# Mutating a nanobody against a bacterial DUF1844 domain-containing protein

The target is a bacterial DUF1844 domain-containing protein: MSKKGDGFTMEEEGKQKLSTREAMPKIDFSSFILSLYSSGLVQLGKVEEPSTGKKSVNLDLAQHSIDMIAMLEEKTCGNLTSDEENLLKTLLSELRLAYVEARA

The starting nanobody, numbered sequentially along its chain: EVQLVESGGGLVQPGGSLTLSCAASGFTGPFDVMAWYRQAPGKKRELVAGVNLDRSTLYMDSVKGRFTISRDNAKNSVYLQMNSLRAEDTAVYYCAAVLWIEFGKYEEYWGQGTLVTVSS

A model of the two together, with the target as the first chain:
């Protein structure tokens, strides 16, 4: 379940490689937390593991992924752009709810 | 110690409504996630709805538009408003509360359950 598949999509700013410094540094943080989020989804059985094509649940690894994103939220407080902050909060919220669902 | 107590279950006709409540005691801060699960006879326990501290929510597909989860952090309580009830909603409903306390530590607490029966 993604947010409004229209208005909230991750912008691929990192793919536009013109020599401009403003466009590059913010995209790297977003890509990093998306990779943690993706790992968490695989670990929660929401996405097939690429190597096996099967869904499985590893709650310990998923909890670790959640903890890393939560730690990043704390350590970056006040230092994120609005887009970065919104993405982080959304991903953390989605992953926490998916964790709760997977523990059923 | 932390205790969760559900209430509001009962017998209701199809199309009817119930409100489930769950109050936590023994913990003064807000939980990260509060949730309702259900378990029908012979079935696995499944998540019905969950709500984060920031009020974002998740619902299983079959209850979207019919059930509403909400929380009151001052009372350490979570509620499930169930409308347009169907026979397949019959189950024991469990309240759960979840904390991510610090790196590597996860705690969950469960209530004893309240029976909801939807029958003519």
């Amino acid at each position: 379940m993604s947010k409004k598949g229209d208005g909230f999509t991750m912008e691929e700013e990192g793919k536009q490689k013109l020599s401009t410094r403003e466009a590059m540094p913010k995209i790297d943080f977003s890509s990093f937390i998306l990779s943690l989020y993706s790992s968490g989804l695989v670990q929660l059985g929401k996405v097939e593991e690429p190597s096996t094509g099967k869904k499985s649940v590893n709650l310990d690894l998923a909890q670790h992924s959640i903890d890393m994103i939560a730690m990043l939220e704390e350590k970056t407080c006040g230092n994120l752009t609005s887009d970065e902050e919104n993405l982080l909060k959304t991903l953390l919220s989605e992953l926490r709810l998916a964790y709760v669902e997977a523990r059923a | 110690e932390v205790q969760l107590v559900e209430s509001g279950g009962g017998l209701v006709q199809p199309g009817g409504s119930l409100t489930l409540s769950c109050a936590a005691s023994g913990f003064t801060g807000p939980f990260d996630v509060m949730a309702w699960y259900r378990q029908a006879p012979g079935k696995k326990r499944e998540l019905v709805a969950g709500v984060n501290l920031d009020r974002s929510t998740l619902y299983m597909d079959s209850v979207k538009g019919r059930f509403t989860i909400s929380r009151d952090n001052a009372k350490n309580s979570v509620y499930l408003q169930m409308n347009s009830l169907r026979a397949e909603d019959t189950a024991v409903y469990y309240c759960a509360a979840v904390l991510w306390i610090e790196f590597g530590k996860y705690e969950e607490y469960w209530g004893q359950g309240t029976l909801v029966t939807v029958s003519s």

All structures and binding outcomes here come from computational prediction, and none has been measured.

## Candidate 1: L53→I/F103→P

Combining L53→I in CDR2 with F103→P in CDR3 is predicted to improve binding. The starting nanobody cannot be placed reliably on the target, so there are no old contacts to compare. Afterwards, I53 makes no consistent contact and P103 only grazes target D67. An effect on loop shape is plausible, since proline restricts the backbone, but the contacts don't explain the gain and neither mutation can be credited alone. This candidate becomes the parent, the design on which further mutations are made.

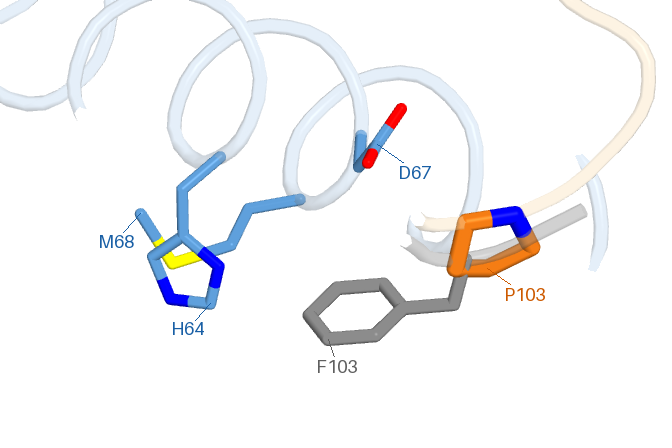
F103→P, with the old side chain in gray, the new one in orange and target H64, D67 and M68 in blue. Here and below, any dashes link polar atoms that lie close in one sampled model; the text follows the consensus of the predictions, so the two can differ.

## Candidate 2: L58→N

The modelled interface improves with L58→N in CDR2. Both leucine and asparagine rest against target L97, and elsewhere binder Y106 loses a hydrogen bond to target R103, so the contacts offer no clear reason. Perhaps a small polar amide suits this spot better than a purely hydrophobic side chain. N58 is carried into the new parent.

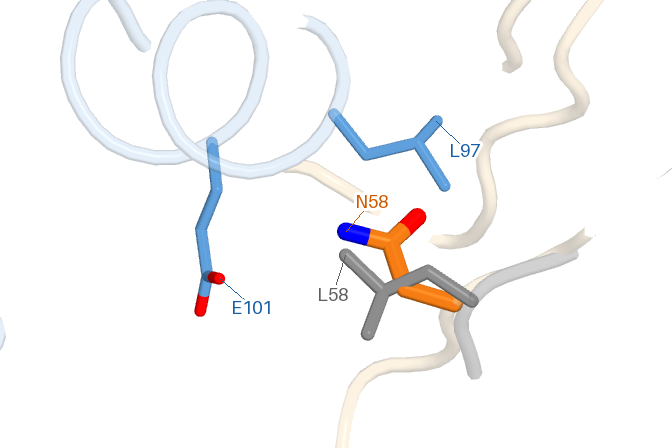
L58→N beside target L97 and E101.

## Candidate 3: W100→Y

Predicted binding is much weaker with W100→Y in CDR3. The parent's tryptophan hydrogen-bonds to target Q63 and lies against target Q63, I66, R96 and Y99. With tyrosine, no convincing complex forms. Although still aromatic, the smaller ring probably cannot cover the same surface while placing a hydrogen-bond donor where the indole does. W100 stays.

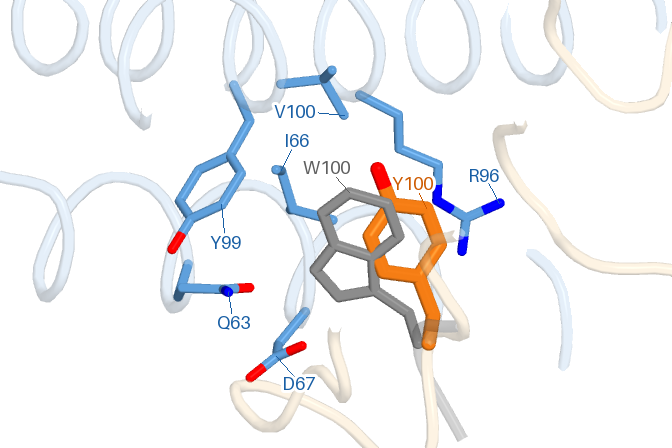
W100→Y overlaid on the parent's pose, among target Q63, I66, R96 and Y99.

## Candidate 4: K105→E/Y106→E

The CDR3 pair K105→E/Y106→E is predicted to impair binding severely. K105 has no lasting target contact in the parent, whereas Y106 leans on target Q63 and Y99. The mutant has no dependable placement. Losing the ring could be responsible, as could making the loop much more negative, and this pair cannot separate the two. Neither mutation is kept.

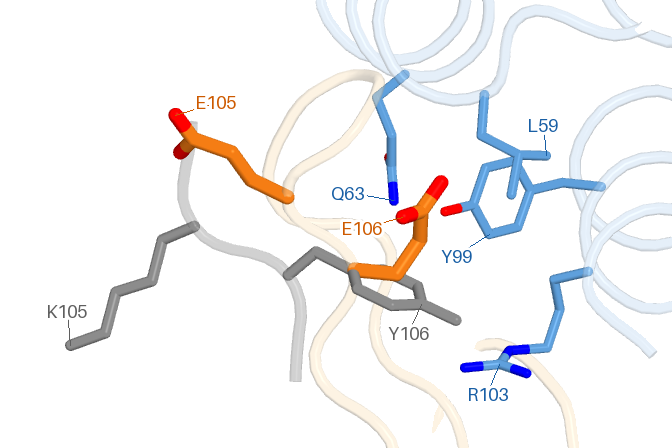
K105→E/Y106→E superimposed on the parent's pose, with target L59, Q63, Y99 and R103.

## Candidate 5: G50→A/Y106→W

With G50→A in CDR2 and Y106→W in CDR3, the nanobody is predicted to bind far worse. G50 only brushes target L97 in the parent, while Y106 sits against target Q63 and Y99. Once both are enlarged, the binding orientation becomes uncertain. Crowding at either site is a possible cause, and both mutations are dropped.

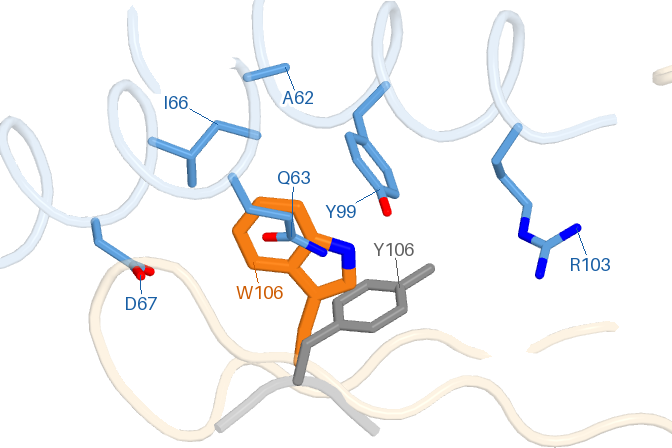
Y106→W laid over the parent's pose, near target Q63, I66, Y99 and R103.

## Candidate 6: A35→W

A35→W, at the end of CDR1, is predicted to be very harmful. Alanine makes only glancing contact with target V100, and tryptophan leaves the nanobody without a reliable binding mode. A light contact need not mean there is a cavity to fill: the indole may clash with the target or with the nanobody's own side chains. A35 is retained.

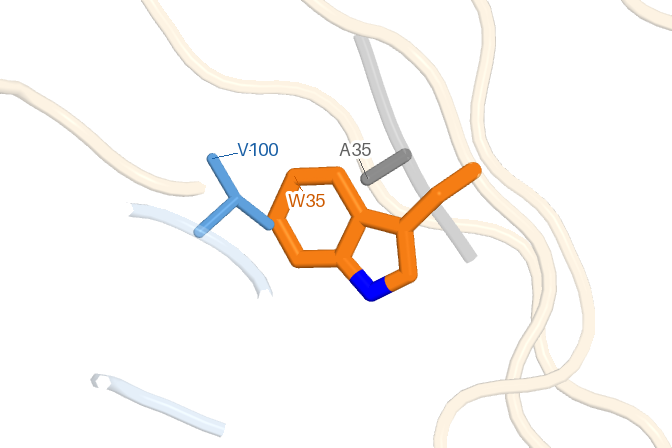
A35→W next to target V100.

## Candidate 7: Y106→E

The modelled interface deteriorates sharply with Y106→E alone. Tyrosine's contacts with target Q63 and Y99 give way to a complex too uncertain to interpret. This mutation is therefore enough to cause a loss like that of candidate 4, though the effect of K105→E alone remains unknown. A short carboxylate is probably a poor substitute for a broad ring here, and the parent is unchanged.

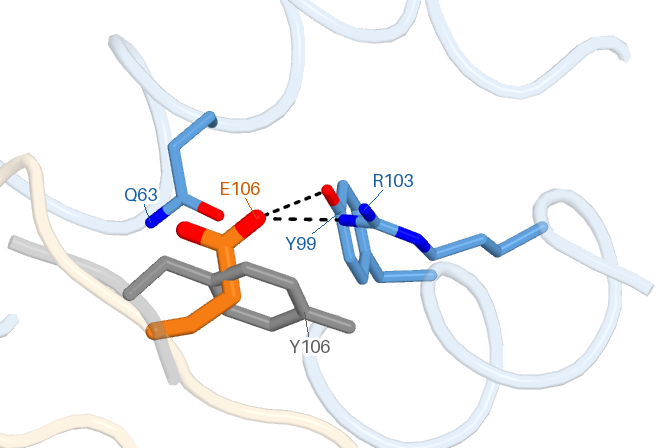
Y106→E with target Q63, Y99 and R103.

## Candidate 8: D32→P

In CDR1, D32→P makes predicted binding much weaker. The aspartate forms a salt bridge with target R96, and the proline variant finds no well-defined position on the target. Proline removes the negative charge and also constrains the backbone, so either effect could contribute. The mutation is discarded.

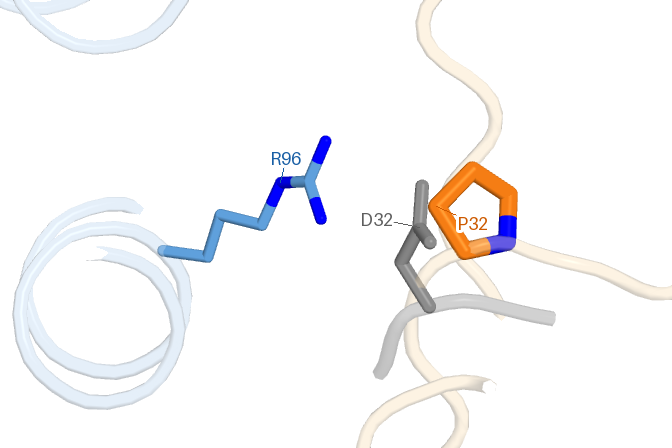
D32→P beside target R96.

## Candidate 9: N58→I

N58→I is predicted to impair binding greatly. Isoleucine still lies against target L97, and binder N52 and S56 even gain hydrogen bonds to target S93, so the contacts don't account for the loss. Asparagine has now outperformed both leucine and isoleucine, which suggests that touching a hydrophobic target residue does not by itself call for a hydrophobic side chain. N58 remains.

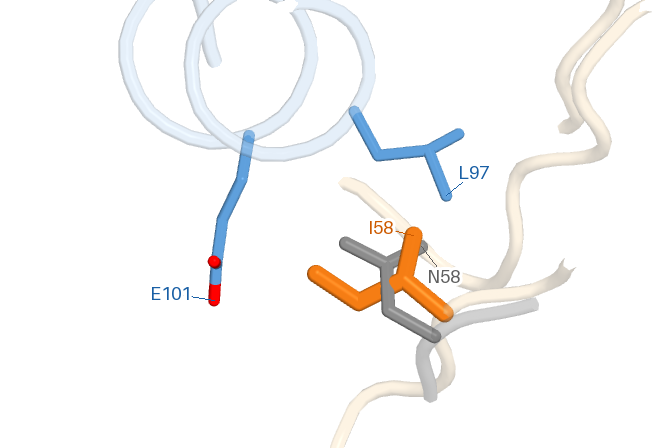
N58→I alongside target L97 and E101.

## Candidate 10: N52→Y/N58→F

Placing two aromatics in CDR2 through N52→Y/N58→F is predicted to be highly harmful. In the parent, N52 hydrogen-bonds to the backbone of target S93 and nestles against that residue and target L97, which N58 also touches. The mutant cannot be docked with confidence. The rings may be too bulky for this stretch of helix, though their individual effects are unresolved. Both asparagines stay.

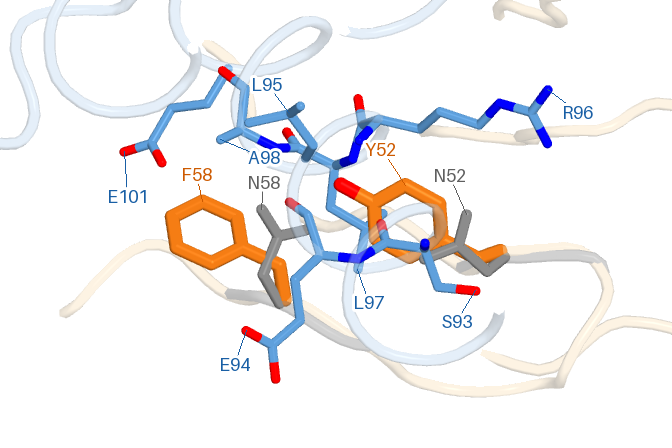
N52→Y/N58→F overlaid on the parent's pose, with target S93, E94, L97 and E101.

## Candidate 11: N52→Q

The N52→Q candidate is predicted to bind far worse. It has no trustworthy pose, whereas the parent's asparagine reaches the backbone of target S93. Glutamine offers the same amide one methylene further out, so the likely lesson is that length and geometry matter as well as the functional group. The parent keeps N52.

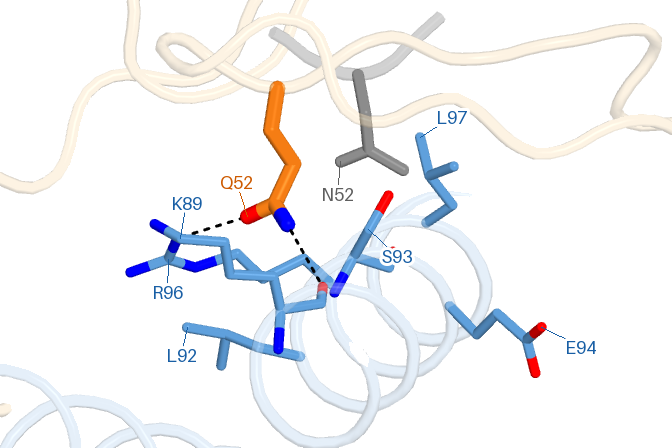
N52→Q near target S93, E94, R96 and L97.

## Candidate 12: N58→Y

Predicted binding weakens drastically with N58→Y. Where asparagine sits against target L97, tyrosine yields no credible arrangement of the complex. Its hydroxyl can form hydrogen bonds, so a polar group alone seems insufficient, and compact size probably matters too. This mutation is not carried forward.

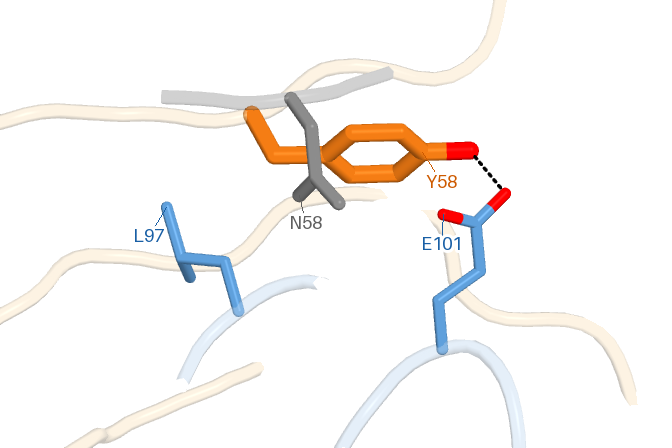
N58→Y with target L97 and E101.

## Candidate 13: Y106→R

Y106→R is predicted to impair binding, though less severely than glutamate at this position. Arginine preserves the packing against target Q63 and Y99 and adds hydrogen bonds to both. Its long chain and flat guanidinium may partly replace the ring, while its flexibility, or its positive charge near target R103, could outweigh the new bonds. Y106 stays.

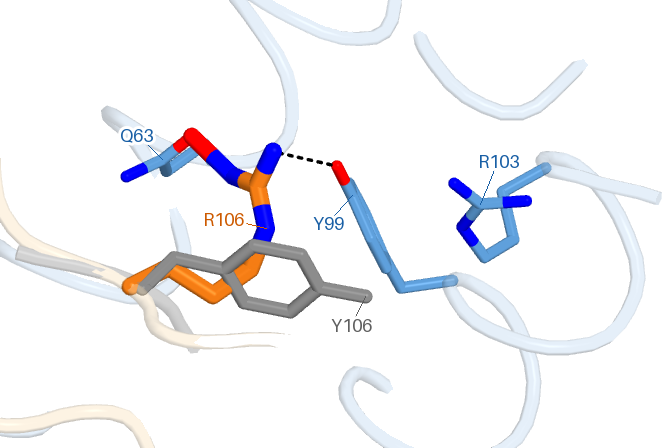
Y106→R among target Q63, Y99 and R103.

## Candidate 14: G50→Q/N52→I

With G50→Q/N52→I in CDR2, the modelled interface deteriorates badly. Glutamine adds bulk where glycine just skims target L97, and isoleucine cannot reproduce the side-chain hydrogen bonding of N52, which engages target S93. No reliable pose emerges to show which matters more, and the pair is set aside.

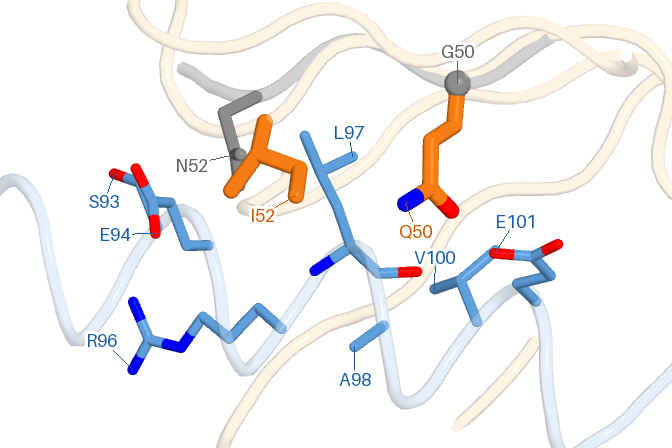
G50→Q/N52→I superimposed on the parent's pose, near target S93, L97, V100 and E101.

## Candidate 15: N52→M

N52→M is predicted to be strongly harmful. Asparagine's close fit against target S93 and L97 is replaced by an ill-defined binding mode. Methionine is longer and lacks the amide. Together with the glutamine result, this points to a need for a short polar side chain, and N52 is kept.

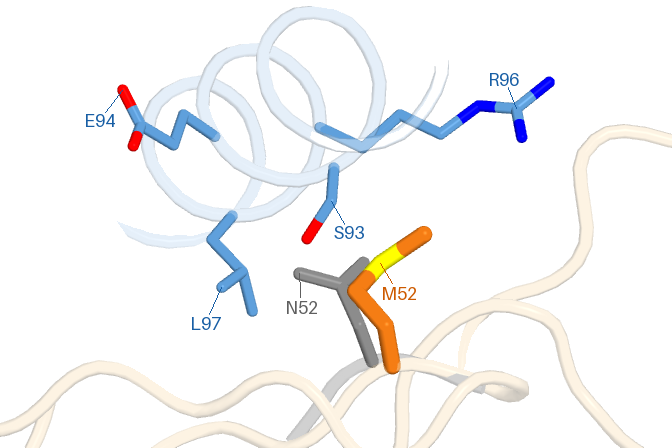
N52→M beside target S93, E94, R96 and L97.

## Candidate 16: D32→Q

The nanobody carrying D32→Q is predicted to bind much worse. Glutamine still touches target R96, but the salt bridge is gone. Since glutamine lacks proline's backbone restrictions, lost charge is the simplest explanation covering both substitutions at this position. The aspartate stays.

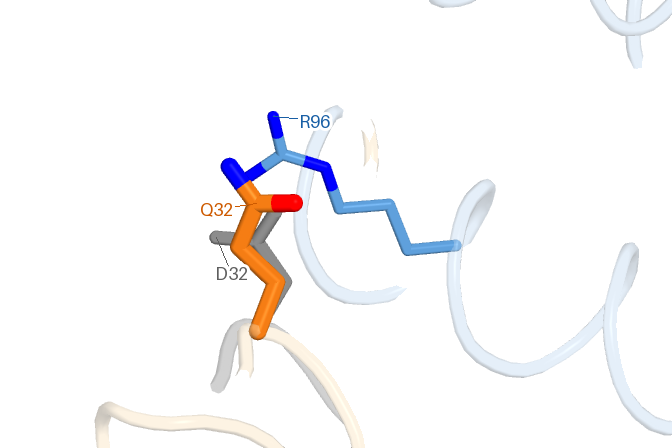
D32→Q next to target R96.

## Candidate 17: V51→T

Predicted binding is weaker with V51→T in CDR2. Either residue makes only marginal contact with target L97, and binder S56 gains a hydrogen bond to target S93, so the interface gives no obvious cause. This position usually faces a nanobody's core, where replacing a methyl with a hydroxyl could unsettle the support for the loop. Valine is retained.

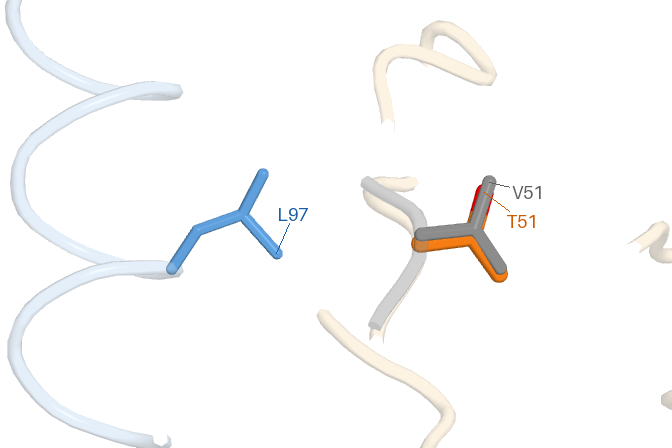
V51→T near target L97.

## Candidate 18: T57→P/N58→P

Consecutive CDR2 prolines, T57→P/N58→P, are predicted to impair binding heavily. In the parent, T57 grazes target L97 and N58 rests against it, but neither proline keeps a consistent target contact. Binder framework residue Y37 also loses its hydrogen bond to the backbone of target V100 and its contact with target A104. Binder Y106 gains packing and a hydrogen bond with target R103, apparently without compensating. The prolines may distort the strand and shift the nanobody, and neither is kept.

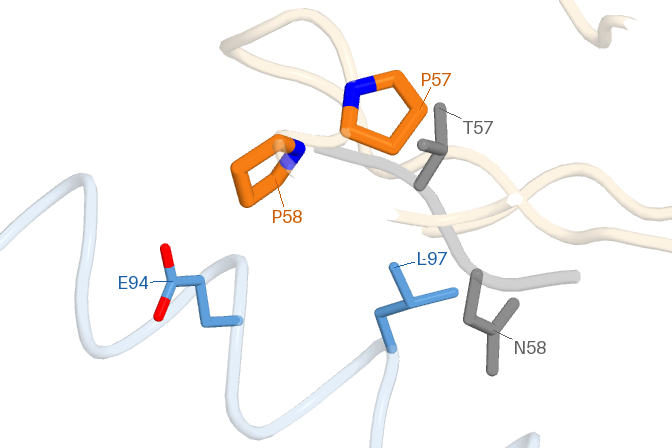
T57→P/N58→P with the parent laid onto the new pose, beside target E94 and L97.

## Candidate 19: D54→Q

D54→Q in CDR2 is predicted to improve binding greatly. Aspartate hydrogen-bonds to target S93, while glutamine simply rests against it. New hydrogen bonds appear elsewhere: binder S56 to target E94, binder N58 to target E101, and binder Y106 to target R103. Meanwhile, binder Y37 gives up its hydrogen bond to the backbone of target V100 and its packing against target V100 and A104.

One plausible reading is that removing a negative charge near target E94 lets CDR2 settle more favorably along the helix, at the expense of a framework contact. Q54 is kept.

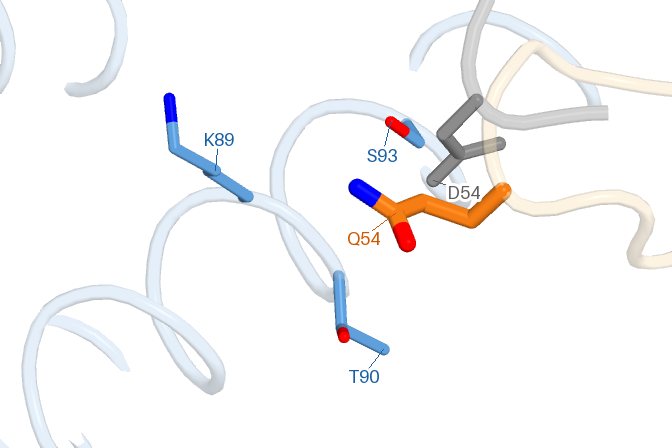
D54→Q with target K89, T90 and S93.

## The resulting design

Candidate 19 is the best overall. It carries L53→I/D54→Q/L58→N/F103→P, has a confidently modelled interface and is predicted to bind far better than the starting nanobody.

Its sequence: EVQLVESGGGLVQPGGSLTLSCAASGFTGPFDVMAWYRQAPGKKRELVAGVNIQRSTNYMDSVKGRFTISRDNAKNSVYLQMNSLRAEDTAVYYCAAVLWIEPGKYEEYWGQGTLVTVSS

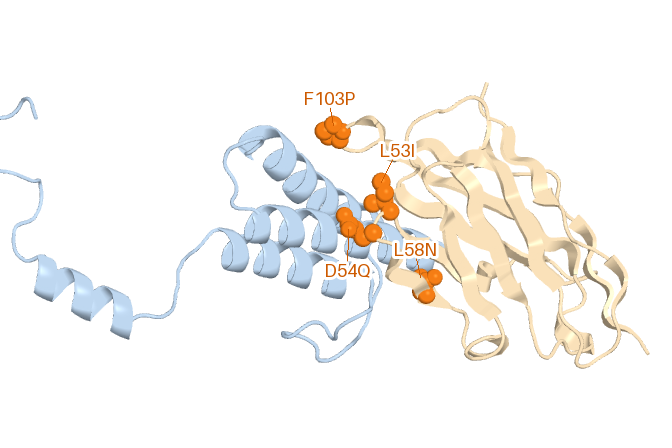
The whole final complex, with the target in pale blue, the binder in pale orange and side chains that differ from the start as orange spheres.

## What this target wants from a binder

In CDR3, the predictions favor aromatic side chains of particular shapes. Binder W100 spans target Q63, I66, R96 and Y99, while binder Y106 engages target Y99 and R103. Around them, the backbone of binder G104 hydrogen-bonds to target D67, and binder E108 forms a salt bridge with target R103.

In CDR1, they favor a negative charge at position 32, facing target R96. Binder V33 and V98 both cover target V100, and framework L47 meets target E101, although these positions, like G104 and E108, are untested by mutation.

In CDR2, the preferred contact residues are neutral and polar: N52 at the backbone of target S93, Q54 against that same serine, S56 at target E94, and N58 against target L97 and E101. I53 and CDR3's P103 are supported only as a pair.

The predictions argue against longer side chains at binder position 52, hydrophobic or aromatic ones at 58, aspartate at 54, tryptophan at 35 and threonine at 51. They also disfavor paired prolines at 57 and 58, removing the charge at 32, and the replacements tried for W100 and Y106. Enlarging G50 is suspect but never tested alone. Throughout, suitable size and charge appear to count for more in predicted binding than an extra hydrogen bond.